Designing a minibinder against a Terrisporobacter OB-fold protein

The chemical problem at this site on the target, an OB-fold protein from Terrisporobacter, was its mixed character. An exposed strand edge offered backbone hydrogen bonds, while tyrosines and aliphatic side chains lay among lysines and arginines, whose charges are costly to bury without a partner.

The target sequence was: MFIVLIFISDIFSLSKNVKIEIDVDKLLDAYKKSEYWSDKKYEGKYIKLKAIIWHIDLDEKNNTLSIKLKGNDTYKLEATAYDITPRCIEYIENMYEGKDITIYGNFDREENKFIIYMRYFK

The starting 69-residue minibinder was: SPDFQIVFLPGMTPEEMLELVIEVIQEEVKDEAEEQGGPATPEQIQEIAEEVMEVAGEAFEAHEARLAQ

Structure prediction before any mutation:
Amino acid sequence: MFIVLIFISDIFSLSKNVKIEIDVDKLLDAYKKSEYWSDKKYEGKYIKLKAIIWHIDLDEKNNTLSIKLKGNDTYKLEATAYDITPRCIEYIENMYEGKDITIYGNFDREENKFIIYMRYFK
Amino acid sequence: SPDFQIVFLPGMTPEEMLELVIEVIQEEVKDEAEEQGGPATPEQIQEIAEEVMEVAGEAFEAHEARLAQ
């Protein structure tokens, strides 16, 4: 990895990747209205999702985090992170059901399951 | 202590890792500006960048250690 000198203006210039910001309830509404058009807009895209934690499953042996997010009767949502750090494990232990979470990651859909591959969350 | 976590997915290239670091800095700066009701100062931006680089460095080491196994 090359370290490149970055000025503040260069930071804003370099990050032109389009990310789609959406709340989970608006995502669910969009899919209820049209799976076809929602897939065209969201599938395979990098998104910023605001959601509510429903369940946390931490596999410490494999350093893998799975967060089930509040969905609806039709769609289930899950966010997954691989190769998590000890700092991340400590942070996750302060998370709880009903807490708001913001997740940045790549969106995928398999039938009625939404999967976000997390790159950054808080 | 940082309030965010960074994850490098399997197969990410150095270019993709750098793009993520830059985006995290931008998002944290944006959040700081929104919270305080005005633009982040240069000093705030530098502090944020240092925190992001620290978290990213730990994530990179974890990623590299996994590959070495």
């Amino acid at each position: 990895m090359f370290i490149v000198l970055i000025f503040i203006s260069d930071i804003f210039s370099l990050s032109k990747n389009v990310k789609i910001e959406i709340d989970v309830d608006k995502l669910l509404d969009a899919y209820k209205k049209s799976e076809y058009w929602s897939d065209k807009k969201y599938e395979g895209k990098y998104i910023k999702l605001k959601a509510i934690i429903w369940h946390i499953d931490l596999d410490e042996k494999n350093n893998t985090l799975s967060i089930k997010l509040k969905g609806n009767d039709t769609y289930k949502l899950e966010a997954t992170a691989y190769d998590i750090t000890p700092r991340c494990i400590e942070y996750i232990e302060n998370m709880y059901e009903g807490k708001d979470i913001t997740i940045y990651g790549n969106f995928d859909r398999e039938e009625n399951k939404f999967i976000i591959y997390m790159r950054y969350f808080k | 202590s940082p309030d965010f976590q960074i994850v490098f997915l399997p197969g990410m290239t150095p270019e993709e890792m750098l793009e993520l670091v830059i985006e995290v800095i931008q998002e944290e700066v944006k959040d700081e500006a929104e919270e305080q009701g005005g633009p982040a100062t240069p000093e705030q931006i530098q502090e944020i960048a240092e925190e992001v680089m620290e978290v990213a460095g730990e994530a990179f080491e974890a990623h590299e250690a996994r590959l070495a196994q």

Every structure and binding outcome here was computed, with no experimental measurement behind it. The binder met the target with a short strand, its flanking loops and two helices. Each trial edited the best design so far, called the working design, and only improvements were carried forward.

Trial 1 made Asp31Glu, Glu58Val and Phe60Ser. In the helices, Asp31 and Glu58 had formed salt bridges with target Lys122 and Arg87 respectively, and Phe60 had touched target Met1. Predicted binding after these edits was reduced. Glu31 kept its bridge, but Val58 lay against target Thr85 and Ser60 only grazed target Phe2. Losing a charge pair, an aromatic contact or both probably hurt.

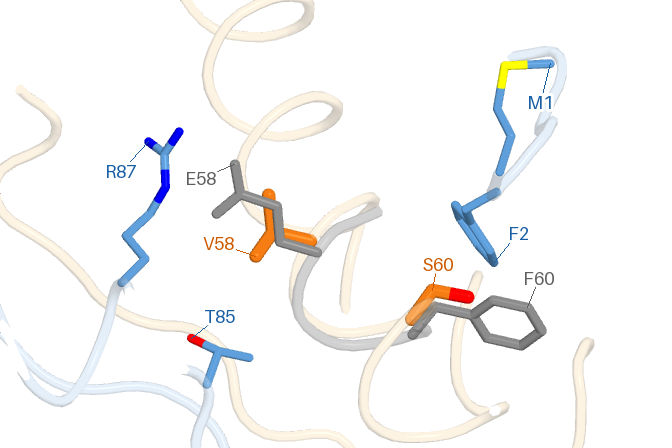
Glu58Val and Phe60Ser (old side chains gray, new orange) with target Met1, Phe2, Thr85 and Arg87 (blue). In every panel, a dashed line is a polar contact in that particular model; some don't hold up in repeat predictions, and the text doesn't count them.

Trial 2 combined Pro14Met, Glu23Ala and Ala62Val, all helical. Pro14 had no steady contact, Glu23 had paired with target Lys19, and Ala62 had brushed target Asp83 and Thr85. With these introduced, predicted affinity held about steady, so none was kept. Met14 reached target Phe2, Ala23 met target Asn17, and Val62 settled against the two residues alanine had brushed. Added packing may have offset the lost salt bridge.

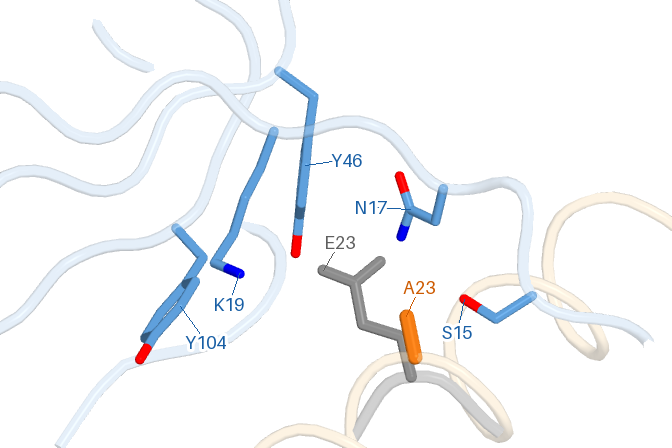
Glu23Ala with target Asn17, Lys19 and Tyr46.

Trial 3 tried Val24Thr, Glu58Asp and Phe60Pro, where the old residues had contacted target Tyr120, Arg87 and Met1 respectively. This binder was a weaker predicted hit than the working design. Thr24 and Asp58 kept their partners, while Pro60 lost target Met1. Proline inside the second helix was a plausible culprit, though it was not tested alone.

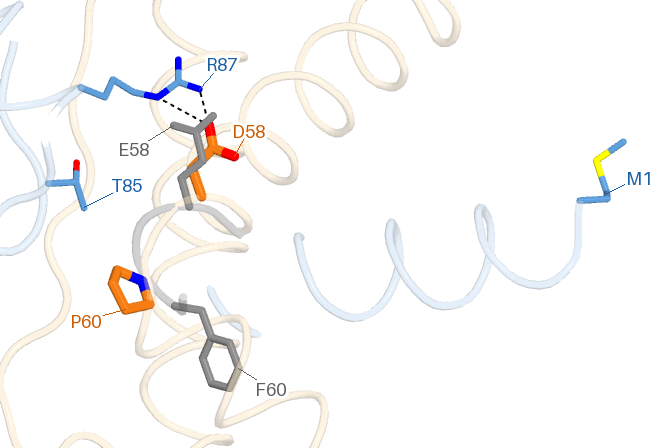
Glu58Asp and Phe60Pro with target Met1, Thr85 and Arg87.

Trial 4 made Val7Phe, Pro42Glu and Val55Leu. On the strand, Val7 had touched target Ala81 and Arg119. In the second helix, Pro42 had no steady partner and Val55 had met target Arg87. On this prediction, the edits would make binding stronger, and all three were kept. Phe7 preserved the backbone hydrogen bond to target Arg119 and also reached target Ile84, Cys88, Met118 and Phe121. The other two gained no partners, so the likeliest explanation was a ring filling hydrophobic space that valine had left open.

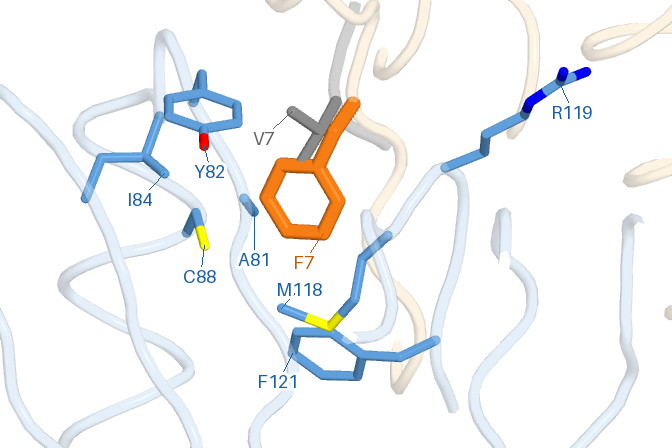
Val7Phe with target Ala81, Ile84, Cys88, Met118 and Phe121.

Trial 5 combined Gln5Asp, Ile22Trp and Glu27Leu. Strand residue Gln5 had rested on target Cys88, Tyr91 and Phe121. In the first helix, Ile22 had no steady contact, while Glu27 had bridged target Lys19 and Lys48 and hydrogen-bonded to target Tyr104. In summary, the prediction was a large setback. Trp22 found target Ile11, but Asp5 lost target Tyr91 and Leu27 kept only its packing. Leaving those lysines without the carboxylate was probably expensive.

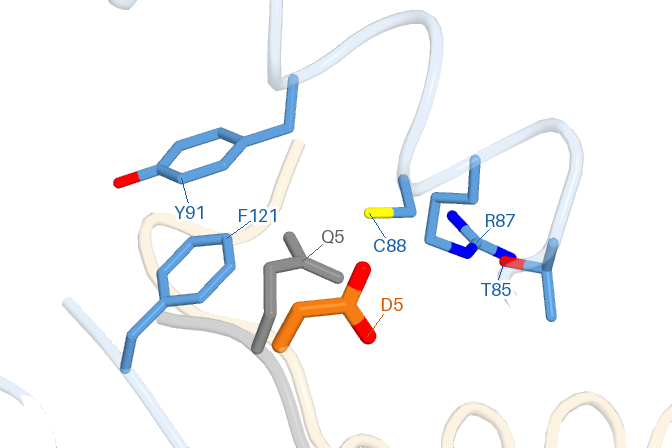
Gln5Asp with target Cys88, Tyr91 and Phe121.

Trial 6 tried the helical edits Glu19Gln, Glu23Thr and Met53Val. Glu19 had skimmed target Asn17, Met53 had skimmed the target's N-terminal segment, and Glu23 had made polar contacts with target Asn17, Lys19 and Tyr46. Modelled binding afterward was reduced. Gln19 leaned on target Asn17, but Thr23 lost the hydrogen bonds and salt bridge. That loss may have mattered, although alanine there had been tolerated alongside different edits.

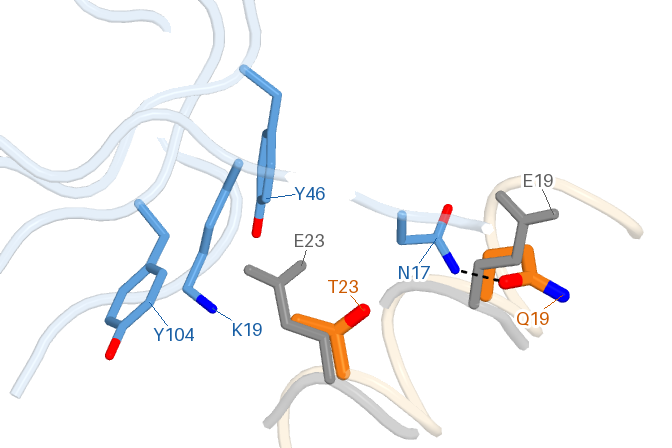
Glu23Thr and Glu19Gln with target Asn17, Lys19 and Tyr46.

Trial 7 made Leu9Phe, Glu19Met and Glu58Arg. Loop residue Leu9 had touched target Tyr82, Tyr117 and Arg119, Glu19 had grazed target Asn17, and Glu58 had paired with target Arg87. With these introduced, computed affinity fell sharply. Phe9 retained only target Arg119, and Met19 stayed marginal. Arg58 put positive charge beside target Arg87, which also lost its bridge to binder Glu54, suggesting repulsion.

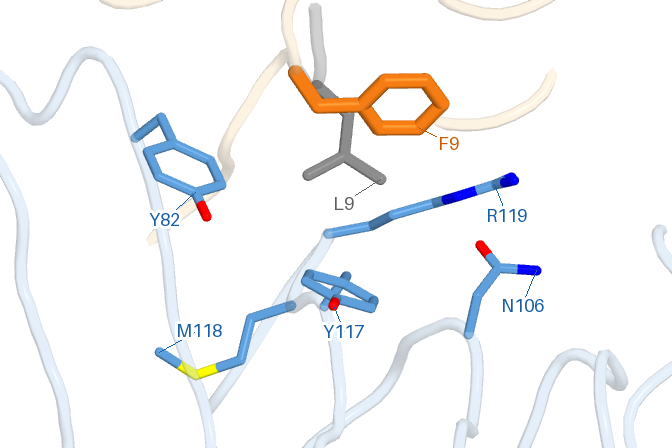
Leu9Phe with target Tyr82, Tyr117 and Arg119.

Trial 8 combined Ile6Tyr, Pro10Trp and Ala62Asn. Strand residue Ile6 had brushed target Arg119, loop residue Pro10 had touched target Tyr82, and Ala62 had met target Asp83. The variant was a weaker predicted hit than the working design. Tyr6 reached target Arg87, Cys88 and Tyr91, Trp10 added target Asp83, and Asn62 moved to target Thr85. However, binder Phe4, Gln5 and Phe7 all lost contacts, so the new bulk may have unsettled the strand.

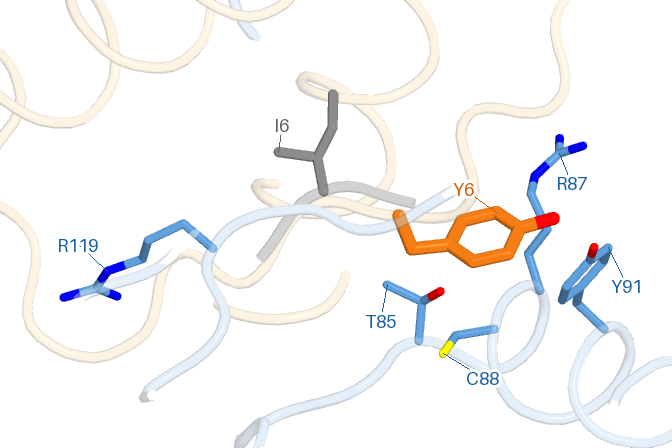
Ile6Tyr with target Arg87, Cys88, Tyr91 and Arg119.

Trial 9 made Gln5Met, where glutamine had lain against target Cys88, Tyr91 and Phe121. On this prediction, the edit would strengthen binding, and it joined the working design. Met5 kept those contacts and the backbone hydrogen bond to target Phe121, and added target Arg87. Here the credit belonged to one edit, probably because a flexible nonpolar chain suited this patch better than an amide.

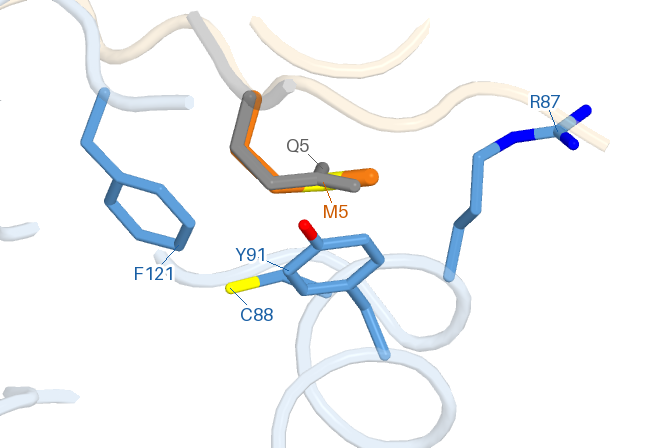
Gln5Met with target Arg87, Cys88, Tyr91 and Phe121.

Trial 10 tried Asp3Gly, Phe4Pro and His63Gln. Just before the strand, Asp3 had made a backbone hydrogen bond to target Tyr91, and Phe4 had covered target Tyr120 and Lys122. Helical His63 had hydrogen-bonded to target Asp83. The computed result was a major setback. Gly3 lost steady contact, Pro4 scarcely reached the target, and Gln63 offered only packing. The approach to the strand had probably lost its anchoring.

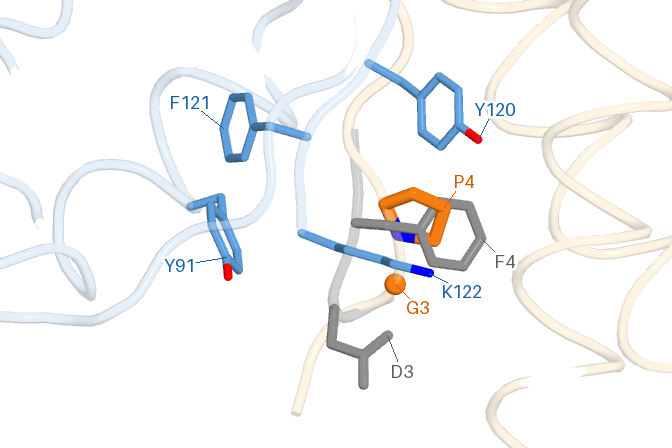
Phe4Pro and Asp3Gly with target Tyr91, Tyr120 and Lys122.

Trial 11 combined Leu9Ser, Leu18Phe and Ala62Val. Leu9 had touched target Tyr82, Tyr117 and Arg119, Leu18 in the first helix had no steady partner, and Ala62 had met target Asp83. Predicted binding after these edits improved, and all three were kept. Ser9 gave up its packing, Phe18 reached target Leu14, and Val62 spanned target Asp83 and Thr85. The larger helical side chains may have helped, but Ala62Val had also appeared in a neutral trial, so the credit remained unassigned.

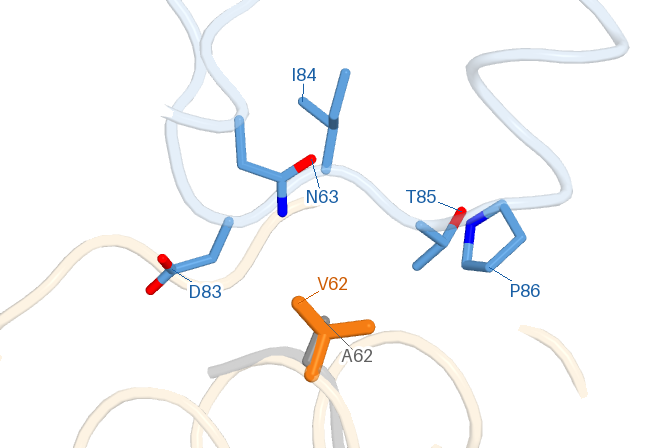
Ala62Val with target Asp83 and Thr85.

Trial 12 made Phe7Met, Val24Thr and Glu27Leu. Phe7 had filled its hydrophobic patch, Val24 had touched target Tyr120, and Glu27 had bridged target Lys19, Lys48 and Lys122. With these introduced, predicted affinity dropped steeply. Thr24 kept its contact, but Met7 lost target Ile84 and Cys88, and Leu27 could form no salt bridges. Either loss could have driven the result.

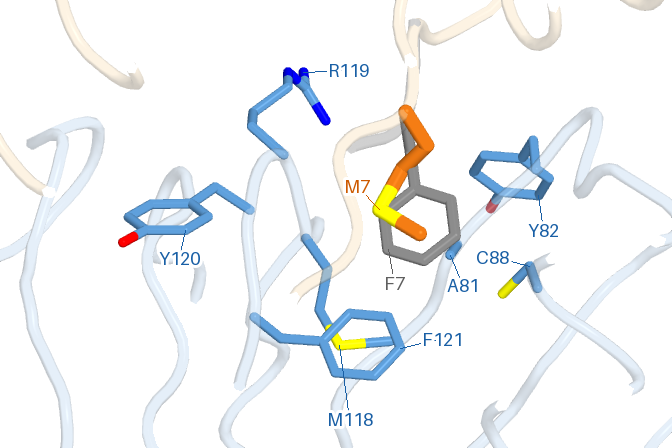
Phe7Met with target Ala81, Cys88, Met118 and Phe121.

Trial 13 put Gln46Asn, Ala49Pro and Glu58Lys into the second helix. Gln46 had touched target Ile8, Ala49 had no steady contact, and Glu58 had paired with target Arg87. This was a far weaker predicted hit than the working design. The binder could not be placed reliably, so no contacts explained the result. A helix broken by proline and a reversed charge were both plausible causes.

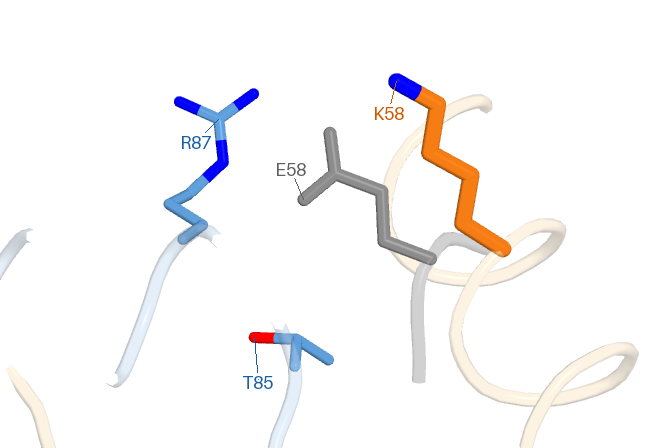
Glu58Lys, overlaid on the earlier design's pose, with target Thr85 and Arg87.

Trial 14 tried Leu20Glu, Ile45Met and Glu54Tyr in the helices. Leu20 had rested on target Arg119, Ile45 on target Ile8 and Phe12, and Glu54 had bridged target Arg87. On this prediction, the edits would make binding much weaker. Glu20 gained a salt bridge to target Arg119, but Met45 lost contact, Tyr54 kept only packing, and the binder shifted. The new charge pair apparently could not repay those losses.

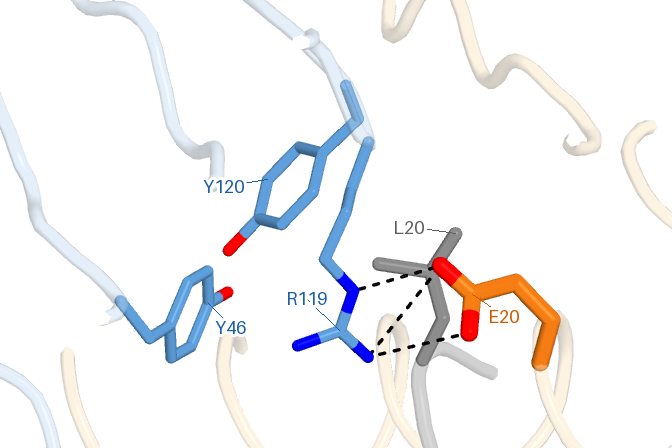
Leu20Glu with target Tyr46, Arg119 and Tyr120.

Trial 15 combined Met5Ile, Val24Tyr and Ala49Trp. Met5 had occupied the patch around target Cys88, Val24 had touched target Tyr120, and Ala49 had no steady partner. The prediction amounted to a severe setback. No trustworthy binding arrangement emerged, so crowding by the two large rings was only a guess.

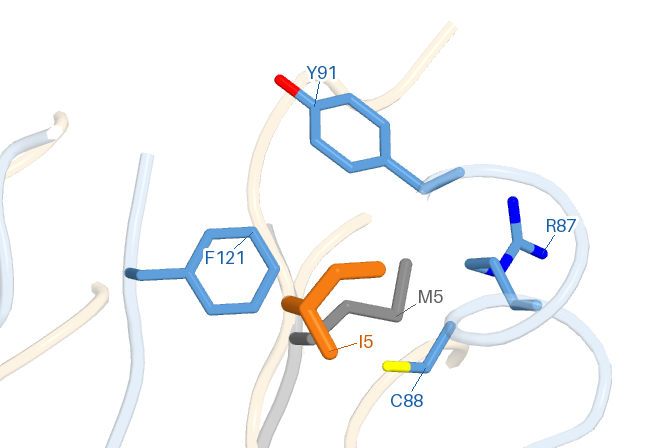
Met5Ile, overlaid on the earlier design's pose, with target Arg87, Cys88, Tyr91 and Phe121.

Trial 16 made Phe4Met, Leu20Ile and Glu58Lys. Phe4 had covered target Tyr120 and Lys122, Leu20 had touched target Arg119, and Glu58 had bridged target Arg87. Modelled binding afterward was greatly reduced. Ile20 kept its partner, Met4 lost target Lys122, and Lys58 merely grazed target Thr85. Charge reversal at binder position 58 was again a likely contributor.

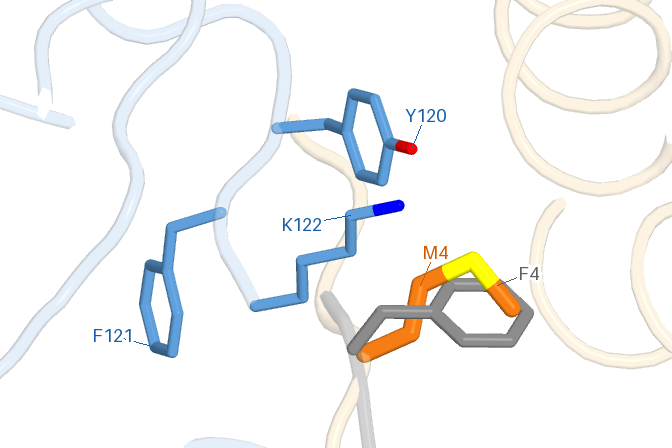
Phe4Met with target Tyr120, Phe121 and Lys122.

Trial 17 tried Phe7Met, Phe8Leu and Glu58Trp. Phe7 had sat in its hydrophobic patch, loop residue Phe8 had brushed target Tyr82 and Asp83, and Glu58 had paired with target Arg87. With these introduced, computed affinity fell heavily. Met7 lost target Met118, Leu8 had no steady contact, and Trp58 made only glancing ones. Thinner packing and the missing salt bridge probably both counted.

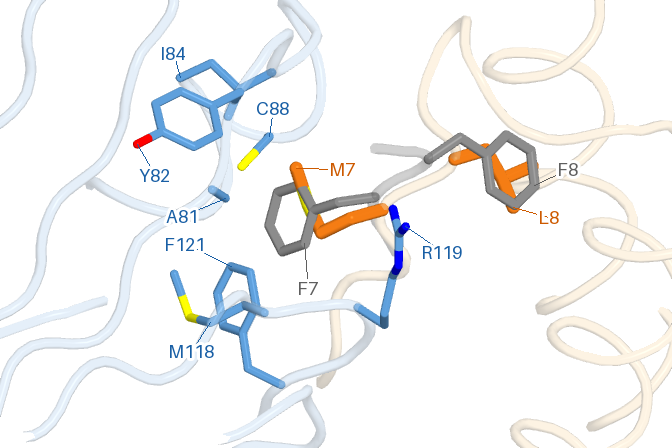
Phe7Met and Phe8Leu with target Tyr82, Ile84, Met118 and Phe121.

Trial 18 made Gln46Met, where glutamine had touched target Ile8. The variant was a comparable predicted hit to the working design and was not kept. Met46 made no steady contact, suggesting that the original one had contributed little.

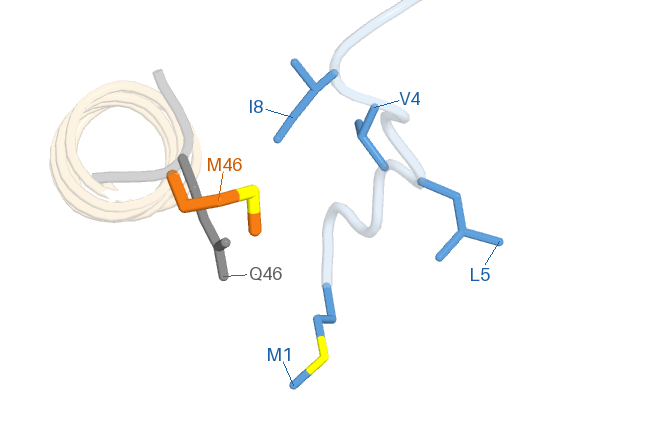
Gln46Met with target Val4, Leu5 and Ile8.

The best design overall came from trial 11 and was predicted to bind far better than the start. It carried Gln5Met, Val7Phe, Leu9Ser, Leu18Phe, Pro42Glu, Val55Leu and Ala62Val.

Its sequence was: SPDFMIFFSPGMTPEEMFELVIEVIQEEVKDEAEEQGGPATEEQIQEIAEEVMELAGEAFEVHEARLAQ

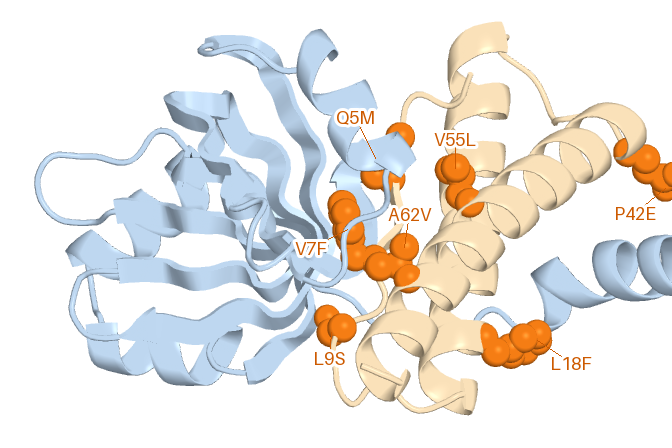
The final complex, with the target pale blue, the binder pale orange and side chains that differ from the start as orange spheres.

The predictions favored a binder strand hydrogen-bonded to the backbone of target Arg119 and Phe121, with methionine at position 5 and phenylalanine at 7 covering the hydrophobic patch around target Cys88. Only the methionine's benefit was isolated. Around that core, the favored design placed aromatic Phe4 against target Tyr120 and Lys122, with nonpolar packing from binder positions 18, 20, 24, 45, 55 and 62.

The predictions also favored acids facing the target's basic residues: binder Glu27 at the lysine cluster, Glu54 and Glu58 at target Arg87 and, less clearly, Glu23 at target Lys19. The things to avoid, all inferred from grouped edits, were positive or uncharged residues at binder position 58, leucine at 27, proline at 4 or in the middle of the second helix, giving up the ring at 7, and bulky rings at 6, 10, 24 or 49.